# Shaping a minibinder against a YCII-related protein

The target is a bacterial YCII-related domain-containing protein, of which this sequence may be a single domain.

Target sequence: MFIVILNYTAPLDEIDRHLEAHNTWLEENFAAGHFIASGRQDPRTGGLILARANDREELGRILARDPFGRNKVATHTVIDWRPSRASAESQWLLQP

The site lies on the target's helices. Facing it is a minibinder of 93 residues, built from strands and helices.

Starting binder: GSYNNLWFVIPVGNEEERIKKFVEKIKKKFGVDVKSELRPKIPQVGSPESKYKYYMVLAVRFNIKKLPEEKVDEMEEIIRAFAKKIKKEIEKQ

Modelled complex:
């Protein structure tokens, strides 16, 4: 499982110009089952995506299609992590 | 790499048949397997869509395993141009 941190590298005005395309990309990857959750950081310096992929190479190909990255207004930091505990309603996170 | 599938979401409105015909043209043009499913748009807290209503979308999965990367980029460009056009037409009506 992966944590993807989006780091904005452009002013928020420029981020907002790409937001619709970025949100479409998010929706597609939710539909694919790759994205579990996403959200904006507070303060608004970026975002975070909780993601599943078969490996880091597959995740990289998914992230390469992010309009924020393609338009050079954000970068991605990827953390590969293995959840070992979850609440009763989130135990499915611990399954492969 | 193991990136075998590429997903798209296309707003439906009253254009479901037109969108399905387009998807069949993409399947034929690129020789790719396709599956599609009508779904409500996923709500997002604090977005304009979350304030008003869900929209119906066609979620379309293309198997791109046999497709060279340059053809995947071509396919994506065509699909995104179509989806943008459809969304704009739906919003006018």
């Amino acid at each position: 499982m992966f944590i993807v941190i989006l780091n904005y590298t452009a002013p928020l005005d420029e981020i907002d110009r790409h937001l619709e395309a970025h949100n479409t990309w998010l929706e597609e990857n939710f539909a694919a089952g790759h994205f579990i959750a996403s959200g904006r950081q507070d303060p608004r310096t970026g975002g975070l995506i909780l993601a599943r992929a078969n490996d880091r190479e597959e995740l990289g190909r998914i992230l390469a299609r992010d309009p924020f990255g393609r338009n050079k207004v954000a970068t991605h930091t990827v953390i590969d992590w293995r959840p070992s505990r979850a609440s009763a309603e989130s135990q499915w996170l611990l399954q492969p | 790499g193991s990136y075998n599938n590429l997903w798209f979401v296309i707003p439906v409105g009253n254009e479901e048949e037109r969108i399905k015909k387009f998807v069949e043209k993409i399947k034929k043009k690129f020789g790719v397997d396709v599956k599609s499913e009508l779904r409500p748009k996923i709500p997002q807290v604090g977005s304009p869509e979350s304030k008003y209503k869900y929209y119906m979308v066609l979620a379309v999965r293309f198997n791109i395993k046999k497709l060279p990367e340059e053809k995947v980029d071509e396919m994506e460009e065509i699909i995104r141009a179509f989806a943008k056009k459809i969304k704009k037409e739906i919003e006018k009506q």

Every structure and binding outcome described here is computed rather than measured. Each step applies a pair of binder mutations to the best design so far, so an outcome belongs to the pair.

## The first strand and the second helix

Q: If the S2Q/E76K variant were built, would it beat the starting design at binding?

A: Probably not; it is predicted to fall short. Binder Glu76, on the second helix, forms salt bridges with target Arg65 and Arg70, while loop residue Ser2 only grazes the target. The variant cannot be placed reliably, but lysine would plausibly repel those arginines. The starting design stays.

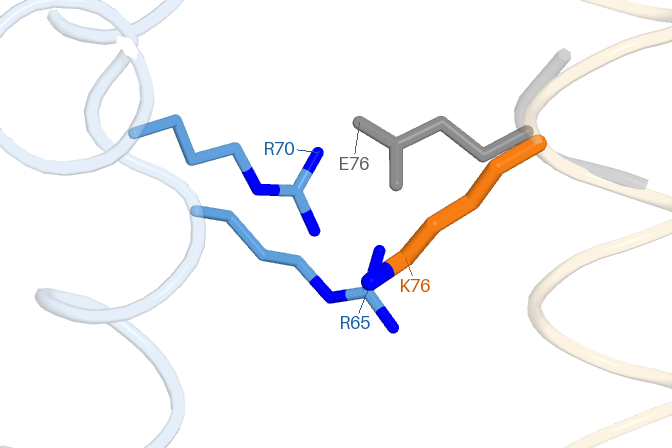
E76K, overlaid on the earlier pose, with the old side chain gray, the new one orange and target Arg65 and Arg70 blue. These views use one predicted model apiece and draw its polar contacts as dashes; the text counts only contacts that most of the models share.

Q: Is F8V/R80T likely to gain or lose affinity?

A: It is expected to lose a great deal, and is dropped. Binder Arg80, on the second helix, pairs with target Glu28, which Phe8 on the first strand just brushes. No convincing complex emerges. Threonine cannot form that salt bridge, and valine may fill the phenylalanine's space poorly.

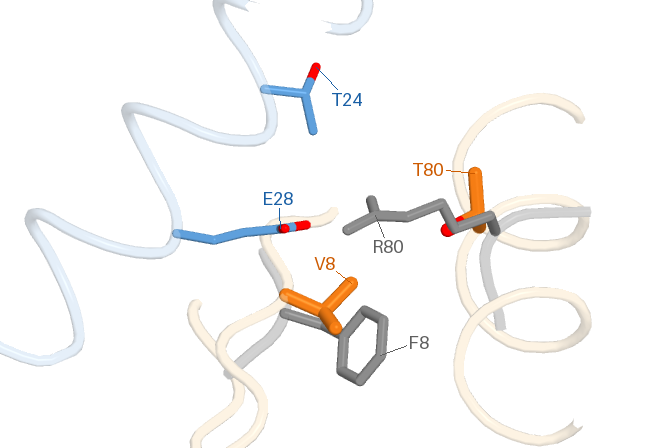
F8V/R80T, overlaid on the earlier pose, beside target Thr24 and Glu28.

Q: Would N4E/E77K strengthen the binder's grip?

A: Yes, predicted binding strengthens. On the binder's first strand, Asn4 has no lasting contact, whereas Glu4 forms a salt bridge with target Arg61. Helix position 77 holds no steady contact before or after. The binder also shifts, bringing its Val57 against target Ala31. The new charge pair is a plausible contributor, and both mutations are carried forward.

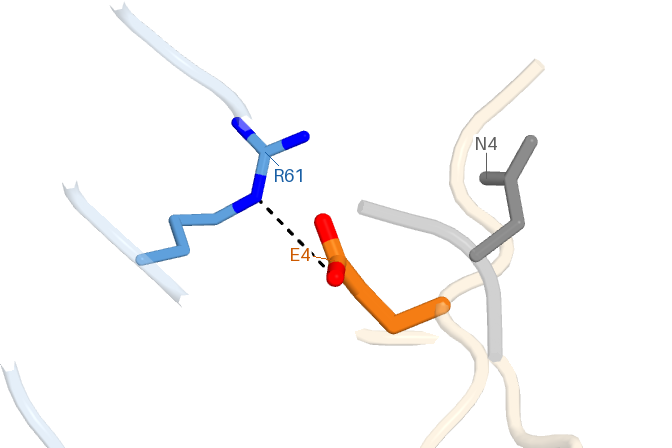
N4E beside target Arg61.

## The strand facing the target's acidic helix

Q: Before V9Y/K84Y goes on the order sheet, does it hurt binding?

A: Yes, modelled binding suffers badly, and the pair is set aside. Binder Val9 nestles against target Glu27 and Glu28, while helix residue Lys84 skims target Glu20. The variant finds no dependable arrangement, perhaps because tyrosine is too large for the valine's place.

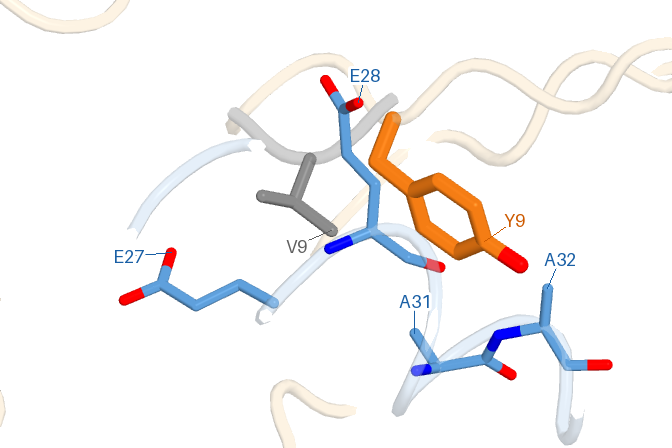
V9Y among target Glu27, Glu28, Ala31 and Ala32.

Q: Would a V9W/R80Y variant outdo the best design so far?

A: Probably not; it is predicted to fall far short and is discarded. Its placement is uncertain. Tryptophan may crowd target Glu27 and Glu28 where binder Val9 fits, and tyrosine lacks the charge that links binder Arg80 to that same Glu28.

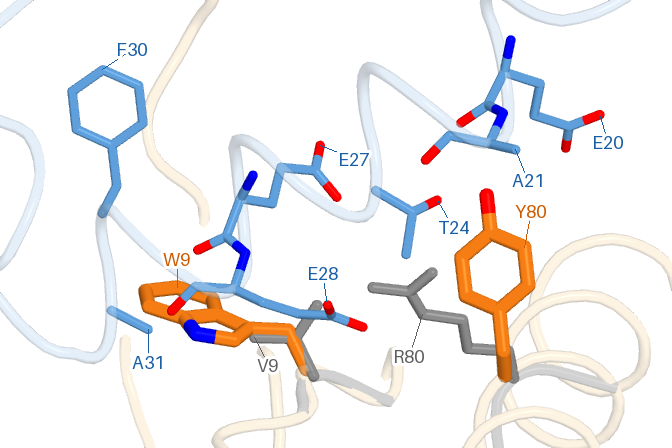
V9W/R80Y, overlaid on the earlier pose, near target Thr24, Glu27, Glu28 and Ala31.

Q: Should we expect W7L/V9N to raise or lower affinity?

A: Computed affinity falls sharply, so neither mutation stays. Binder Trp7 rests on target Ala32 and His34, near where binder Val9 meets target Glu27 and Glu28. With no trustworthy structure, we can only infer that a smaller leucine and a polar asparagine spoil this packing.

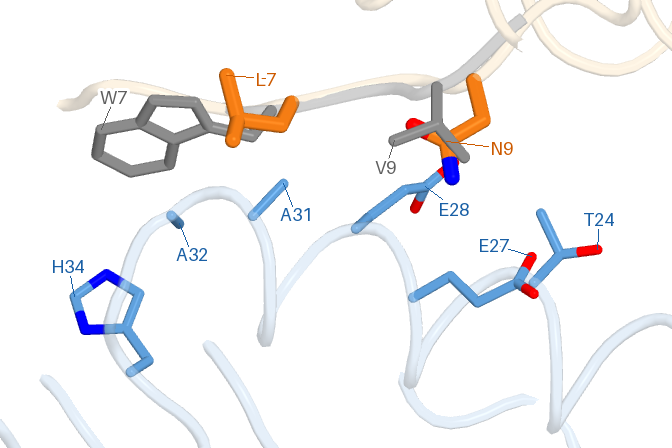
W7L/V9N facing target Glu27, Glu28, Ala32 and His34.

Q: Would F8I/K87Y tighten the binder's hold?

A: No, the predicted hold is much weaker, and the pair is rejected. Tyrosine cannot keep the salt bridge from binder Lys87, on the helix, to target Glu20. Binder Phe8 hardly meets target Glu28, but its ring might support the binder's own fold. The modelled complex is too uncertain to separate these explanations.

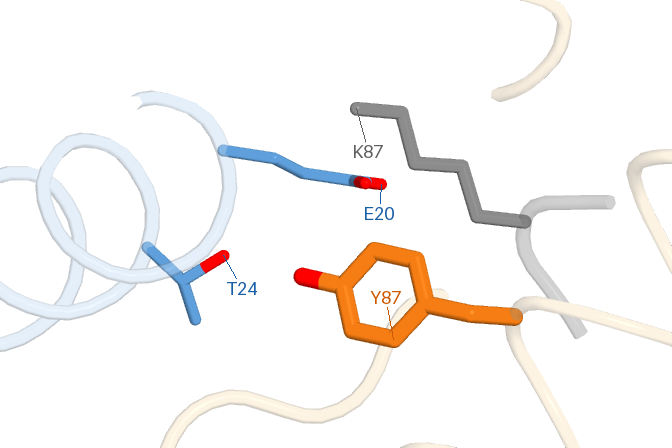
K87Y beside target Glu20 and Thr24.

## Between the target's arginines and glutamates

Q: Before ordering L6F/D73N, should we expect it to harm binding?

A: No, it is predicted to be essentially neutral. On the binder's strand, Phe6 lies against target Arg65 as Leu6 does. On its helix, Asn73 gives up Asp73's salt bridges to target Arg65 and Arg70. Binder Trp7 also leaves target His34, and binder Arg80 nears the like-charged target Arg65. Either these changes cost little or phenylalanine compensates. The pair is not kept.

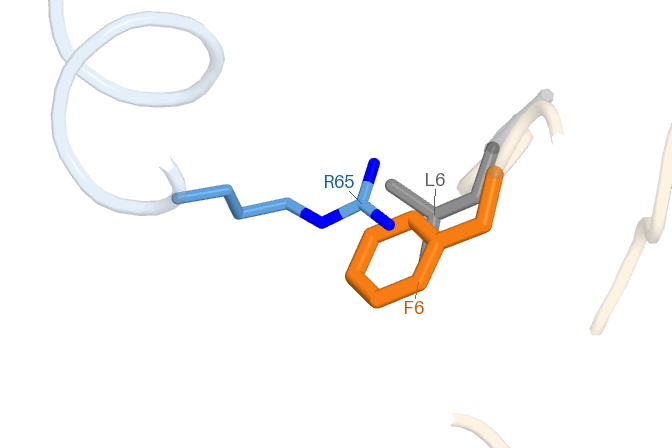
L6F beside target Arg65.

Q: Once built, would V9W/D73Q bind better than the best design so far?

A: Probably not; it is computed to be far weaker and is dropped. No reliable binding geometry appears. Glutamine removes the charge pairing binder Asp73 with target Arg65 and Arg70, but the previous step tolerates a similar loss. Suspicion therefore falls on tryptophan crowding target Glu27 and Glu28.

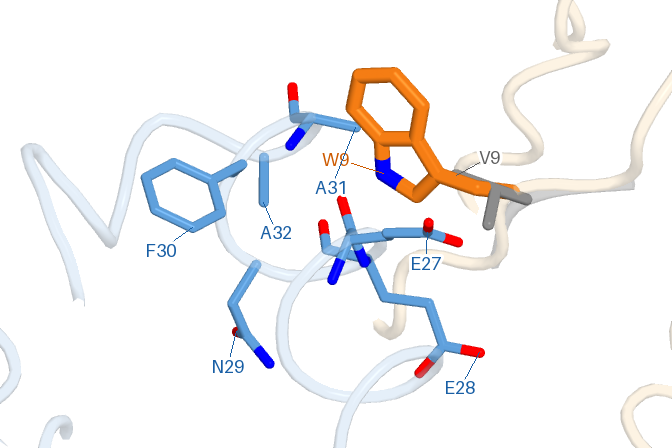
V9W, overlaid on the earlier pose, beside target residues Glu27 through Ala32.

Q: Which way is affinity likely to move with F8V/R80E?

A: Steeply down, by prediction, so the pair is left behind. Binder Arg80's salt bridge to target Glu28 gives way to a probable repulsion between acids, and the binder again loses its Phe8 ring. The variant has no settled placement to confirm either cause.

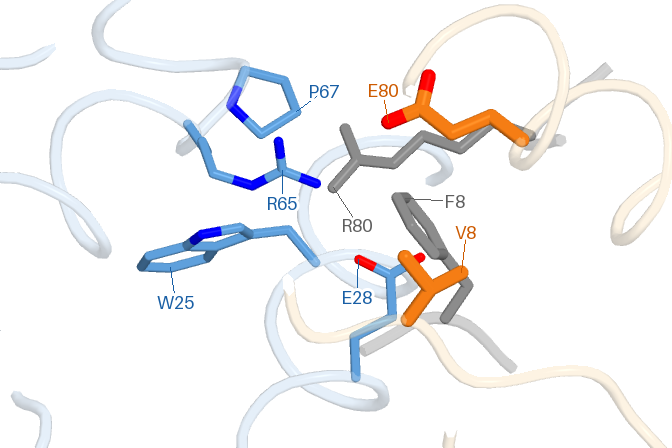
F8V/R80E with target Trp25, Glu28, Arg65 and Pro67.

Q: Would W7Y/R80H give the binder a firmer grip?

A: Yes, the modelled grip is far firmer. Binder His80 hydrogen-bonds to target Glu28 and packs against it, replacing the arginine's salt bridge. Binder Tyr7 keeps the tryptophan's contact with target Ala32, though not His34, and binder Glu69 gains a salt bridge to target Arg65. The more compact side chains may let the surfaces fit together better. Both mutations are carried forward.

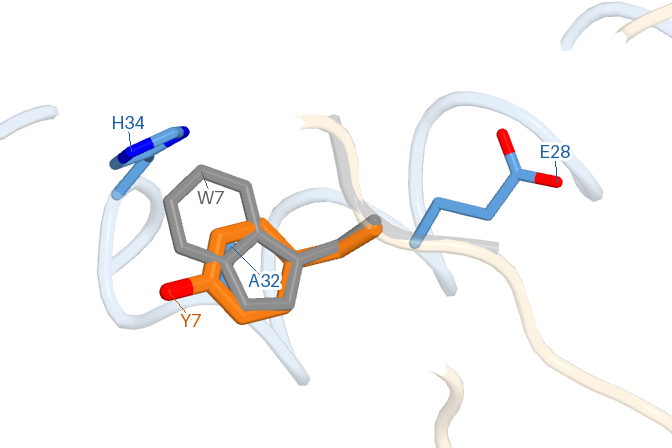
W7Y near target Glu28, Ala32 and His34.

Q: If F8N/V72Q were ordered, would binding suffer?

A: Yes, severely in the prediction, and the pair is discarded. Binder Asn8 grazes target Glu28 just as Phe8 does, while Gln72 turns Val72's faint touch on target Arg65 into a hydrogen bond. However, binder Glu69 loses target Arg65, and binder His80 stops packing against target Glu28. Binder Glu76 parts from target Arg70 and approaches the like-charged Glu28. One added bond apparently cannot repay this wider disruption.

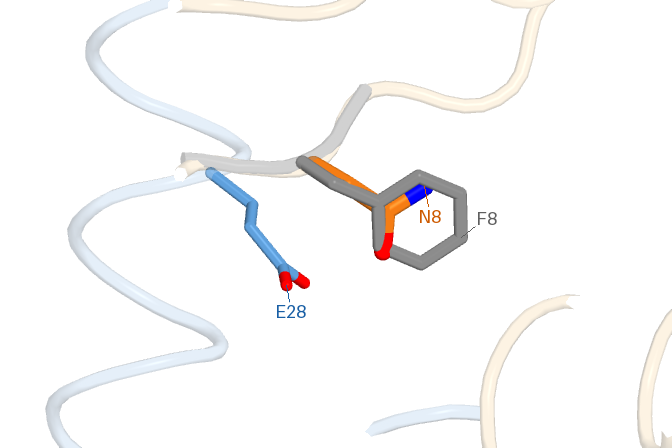
F8N beside target Glu28.

## The sheet and its neighbouring loop

Q: Would E4M/Y55M, if made, surpass the best design so far?

A: Probably not; weaker binding is expected, and it is not retained. Binder Met4 leans on target Arg61 but cannot reproduce Glu4's salt bridge. Position 55, on the binder's third strand, scarcely reaches target Glu27 either way. The lost charge pair seems the likelier cause.

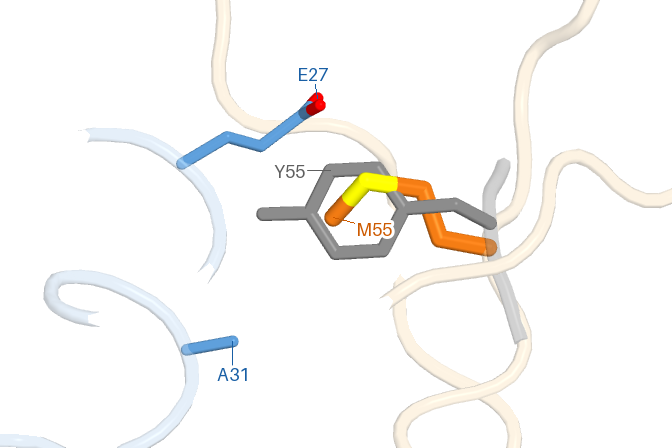
Y55M near target Glu27 and Ala31.

Q: Does Y55R/D73L stand to gain or lose affinity?

A: Likely neither; predicted affinity holds. Binder Arg55 turns the tyrosine's slight contact with target Glu27 into a salt bridge. Binder Leu73 surrenders Asp73's bridges to target Arg65 and Arg70, merely brushing the latter. Gain and loss may cancel, or both may be small. The best design so far is unchanged.

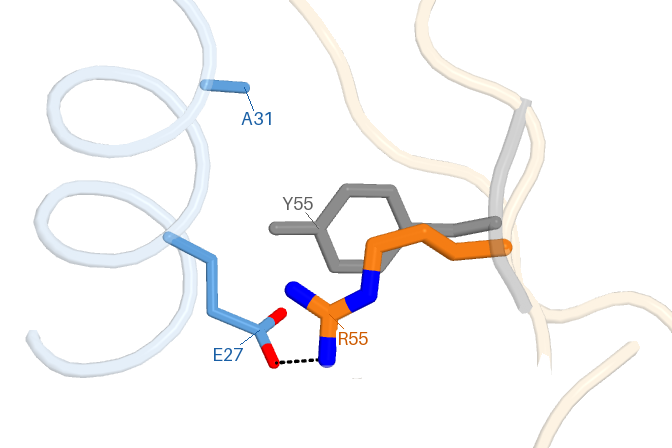
Y55R near target Glu27 and Ala31.

Q: Would K41R/E76Q strengthen the hold on the target?

A: No, the computed hold weakens, and the pair is dropped. Lys41, in a binder loop, pairs with target Glu27, but Arg41 finds no steady partner despite keeping the charge. Binder Gln76 offers a hydrogen bond to target Arg65 in place of Glu76's salt bridges to Arg65 and Arg70. Binder Glu4 also loses its bridge to target Arg61. Reduced charge pairing probably explains the decline.

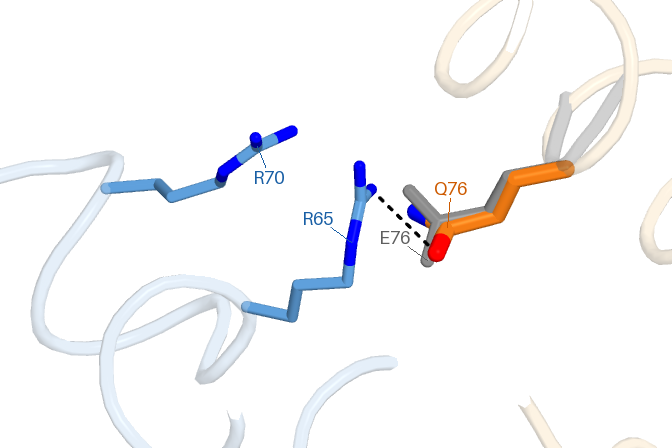
E76Q beside target Arg65 and Arg70.

## Along the binder's second helix

Q: Before we order L6E/H80K, does it damage binding?

A: Yes, predicted binding suffers greatly, and neither mutation stays. Binder Glu6 forms a salt bridge with target Arg65, which Leu6 only skims. Yet binder Glu69 loses that arginine, and binder Asp73 loses both it and target Arg70, suggesting that the new acid competes with the helix. Binder Lys80 trades histidine's packing and hydrogen bond for a salt bridge to target Glu28. Target Glu20 gains packing from binder Lys87, but also a like-charged neighbour in binder Glu91.

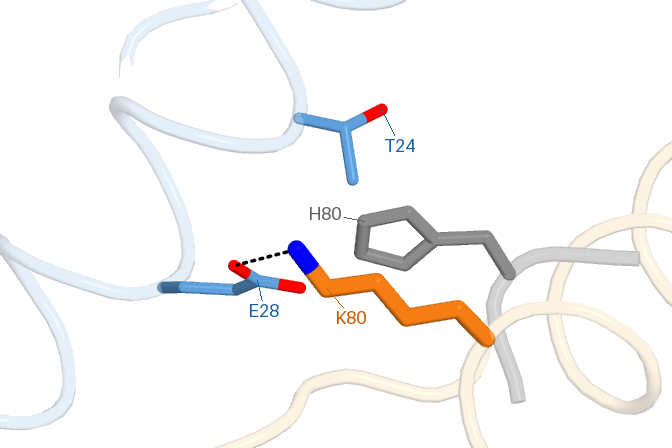
H80K beside target Thr24 and Glu28.

Q: Supposing Y55V/A83R were built, would it beat the best design so far?

A: Most likely, yes; it is predicted to bind better. Binder Ala83 makes no steady contact, whereas the long Arg83 lies against target Thr24 and forms a salt bridge with target Glu27. Binder Val55, like the tyrosine, hardly meets that glutamate, and binder Ile42 comes away from target Phe30. The arginine's reach plausibly outweighs this loss. Both mutations are carried forward.

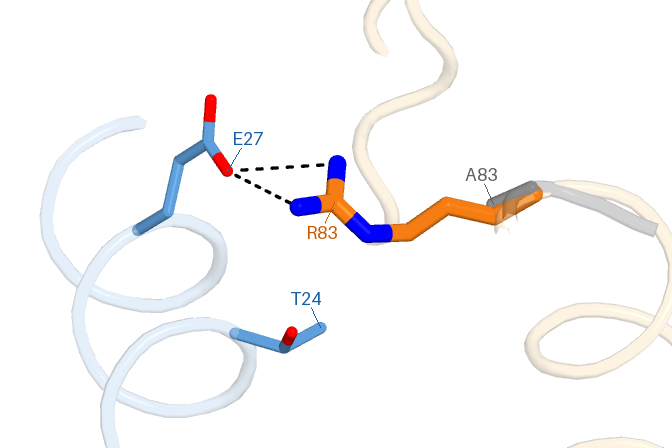
A83R beside target Thr24 and Glu27.

Q: Is affinity likely to rise or fall with H80E/R83K?

A: A large fall is predicted, and the pair is rejected. Binder His80 and Arg83 both rest on target Thr24 while bonding to target Glu28 and Glu27, respectively. The variant yields no credible complex. Glutamate probably repels this acidic patch, and lysine may not replace arginine's broad, flat tip.

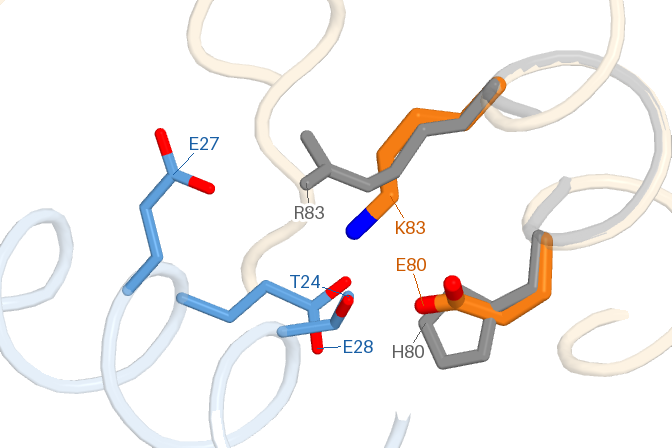
H80E/R83K, overlaid on the earlier pose, facing target Thr24, Glu27 and Glu28.

Q: Would E69Y/R83Y improve the binder's grip?

A: No, the modelled grip is much weaker, and the pair is not adopted. Binder Tyr69 loses Glu69's salt bridge to target Arg65. Binder Tyr83 still lies against target Thr24 but lacks Arg83's bridge to target Glu27, and binder His80 slips off that threonine. Aromatic bulk appears a poor substitute for matched charges here.

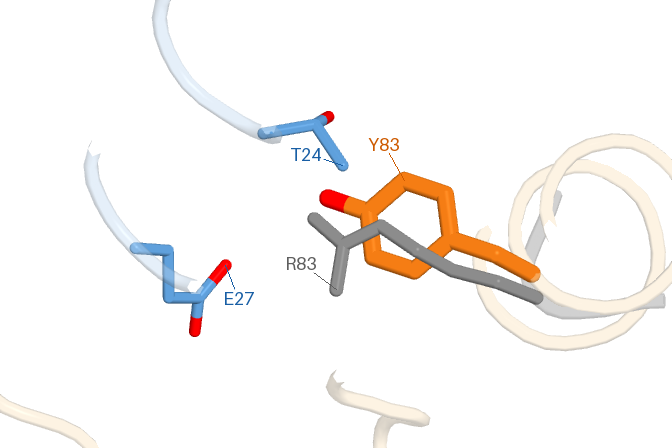
R83Y beside target Thr24 and Glu27.

## The whole interface

The best design overall carries N4E/W7Y/Y55V/E77K/R80H/A83R. It is predicted to bind far better than the start, and its interface is modelled with confidence.

Final binder: GSYENLYFVIPVGNEEERIKKFVEKIKKKFGVDVKSELRPKIPQVGSPESKYKYVMVLAVRFNIKKLPEEKVDEMEKIIHAFRKKIKKEIEKQ

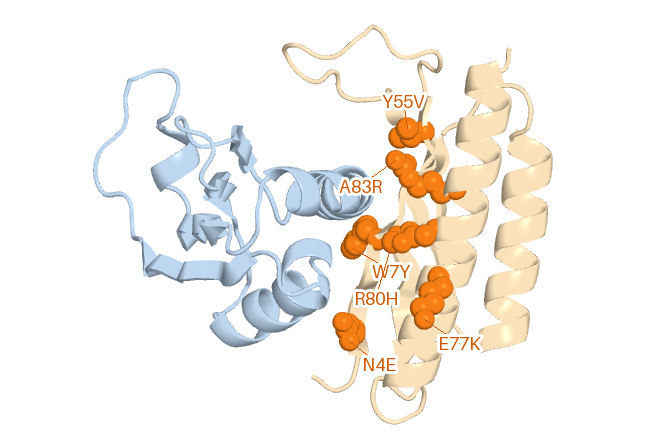
The final complex, with the target pale blue, the binder pale orange and side chains that differ from the start as orange spheres.

The predictions favor a binder helix whose charges complement the target's. Acidic binder residues Glu69, Asp73 and Glu76 face target Arg65 and Arg70, with Asp73 seemingly the most replaceable. Further along, binder His80 and Arg83 combine packing on target Thr24 with polar bonds to target Glu28 and Glu27.

On the binder's sheet, they favor a compact Val9 against target Glu27 and Glu28, an aromatic Phe8 beside it, and Tyr7 over target Ala32. Binder Leu6 rests on target Arg65, while target Ala31 receives packing from binder Val57 and a hydrogen bond to its backbone from binder Arg39. An acid at binder position 4 also looks useful, although its bridge to target Arg61 is not among the final contacts.

Since mutations come in pairs, warnings about single binder positions remain inferences. The predictions argue against bulky or polar residues at 9, losing the ring at 8, removing the acid at 76, placing an acid at 80, and adding a competing acid at 6. They favor new contacts that leave the helix's existing salt bridges in place.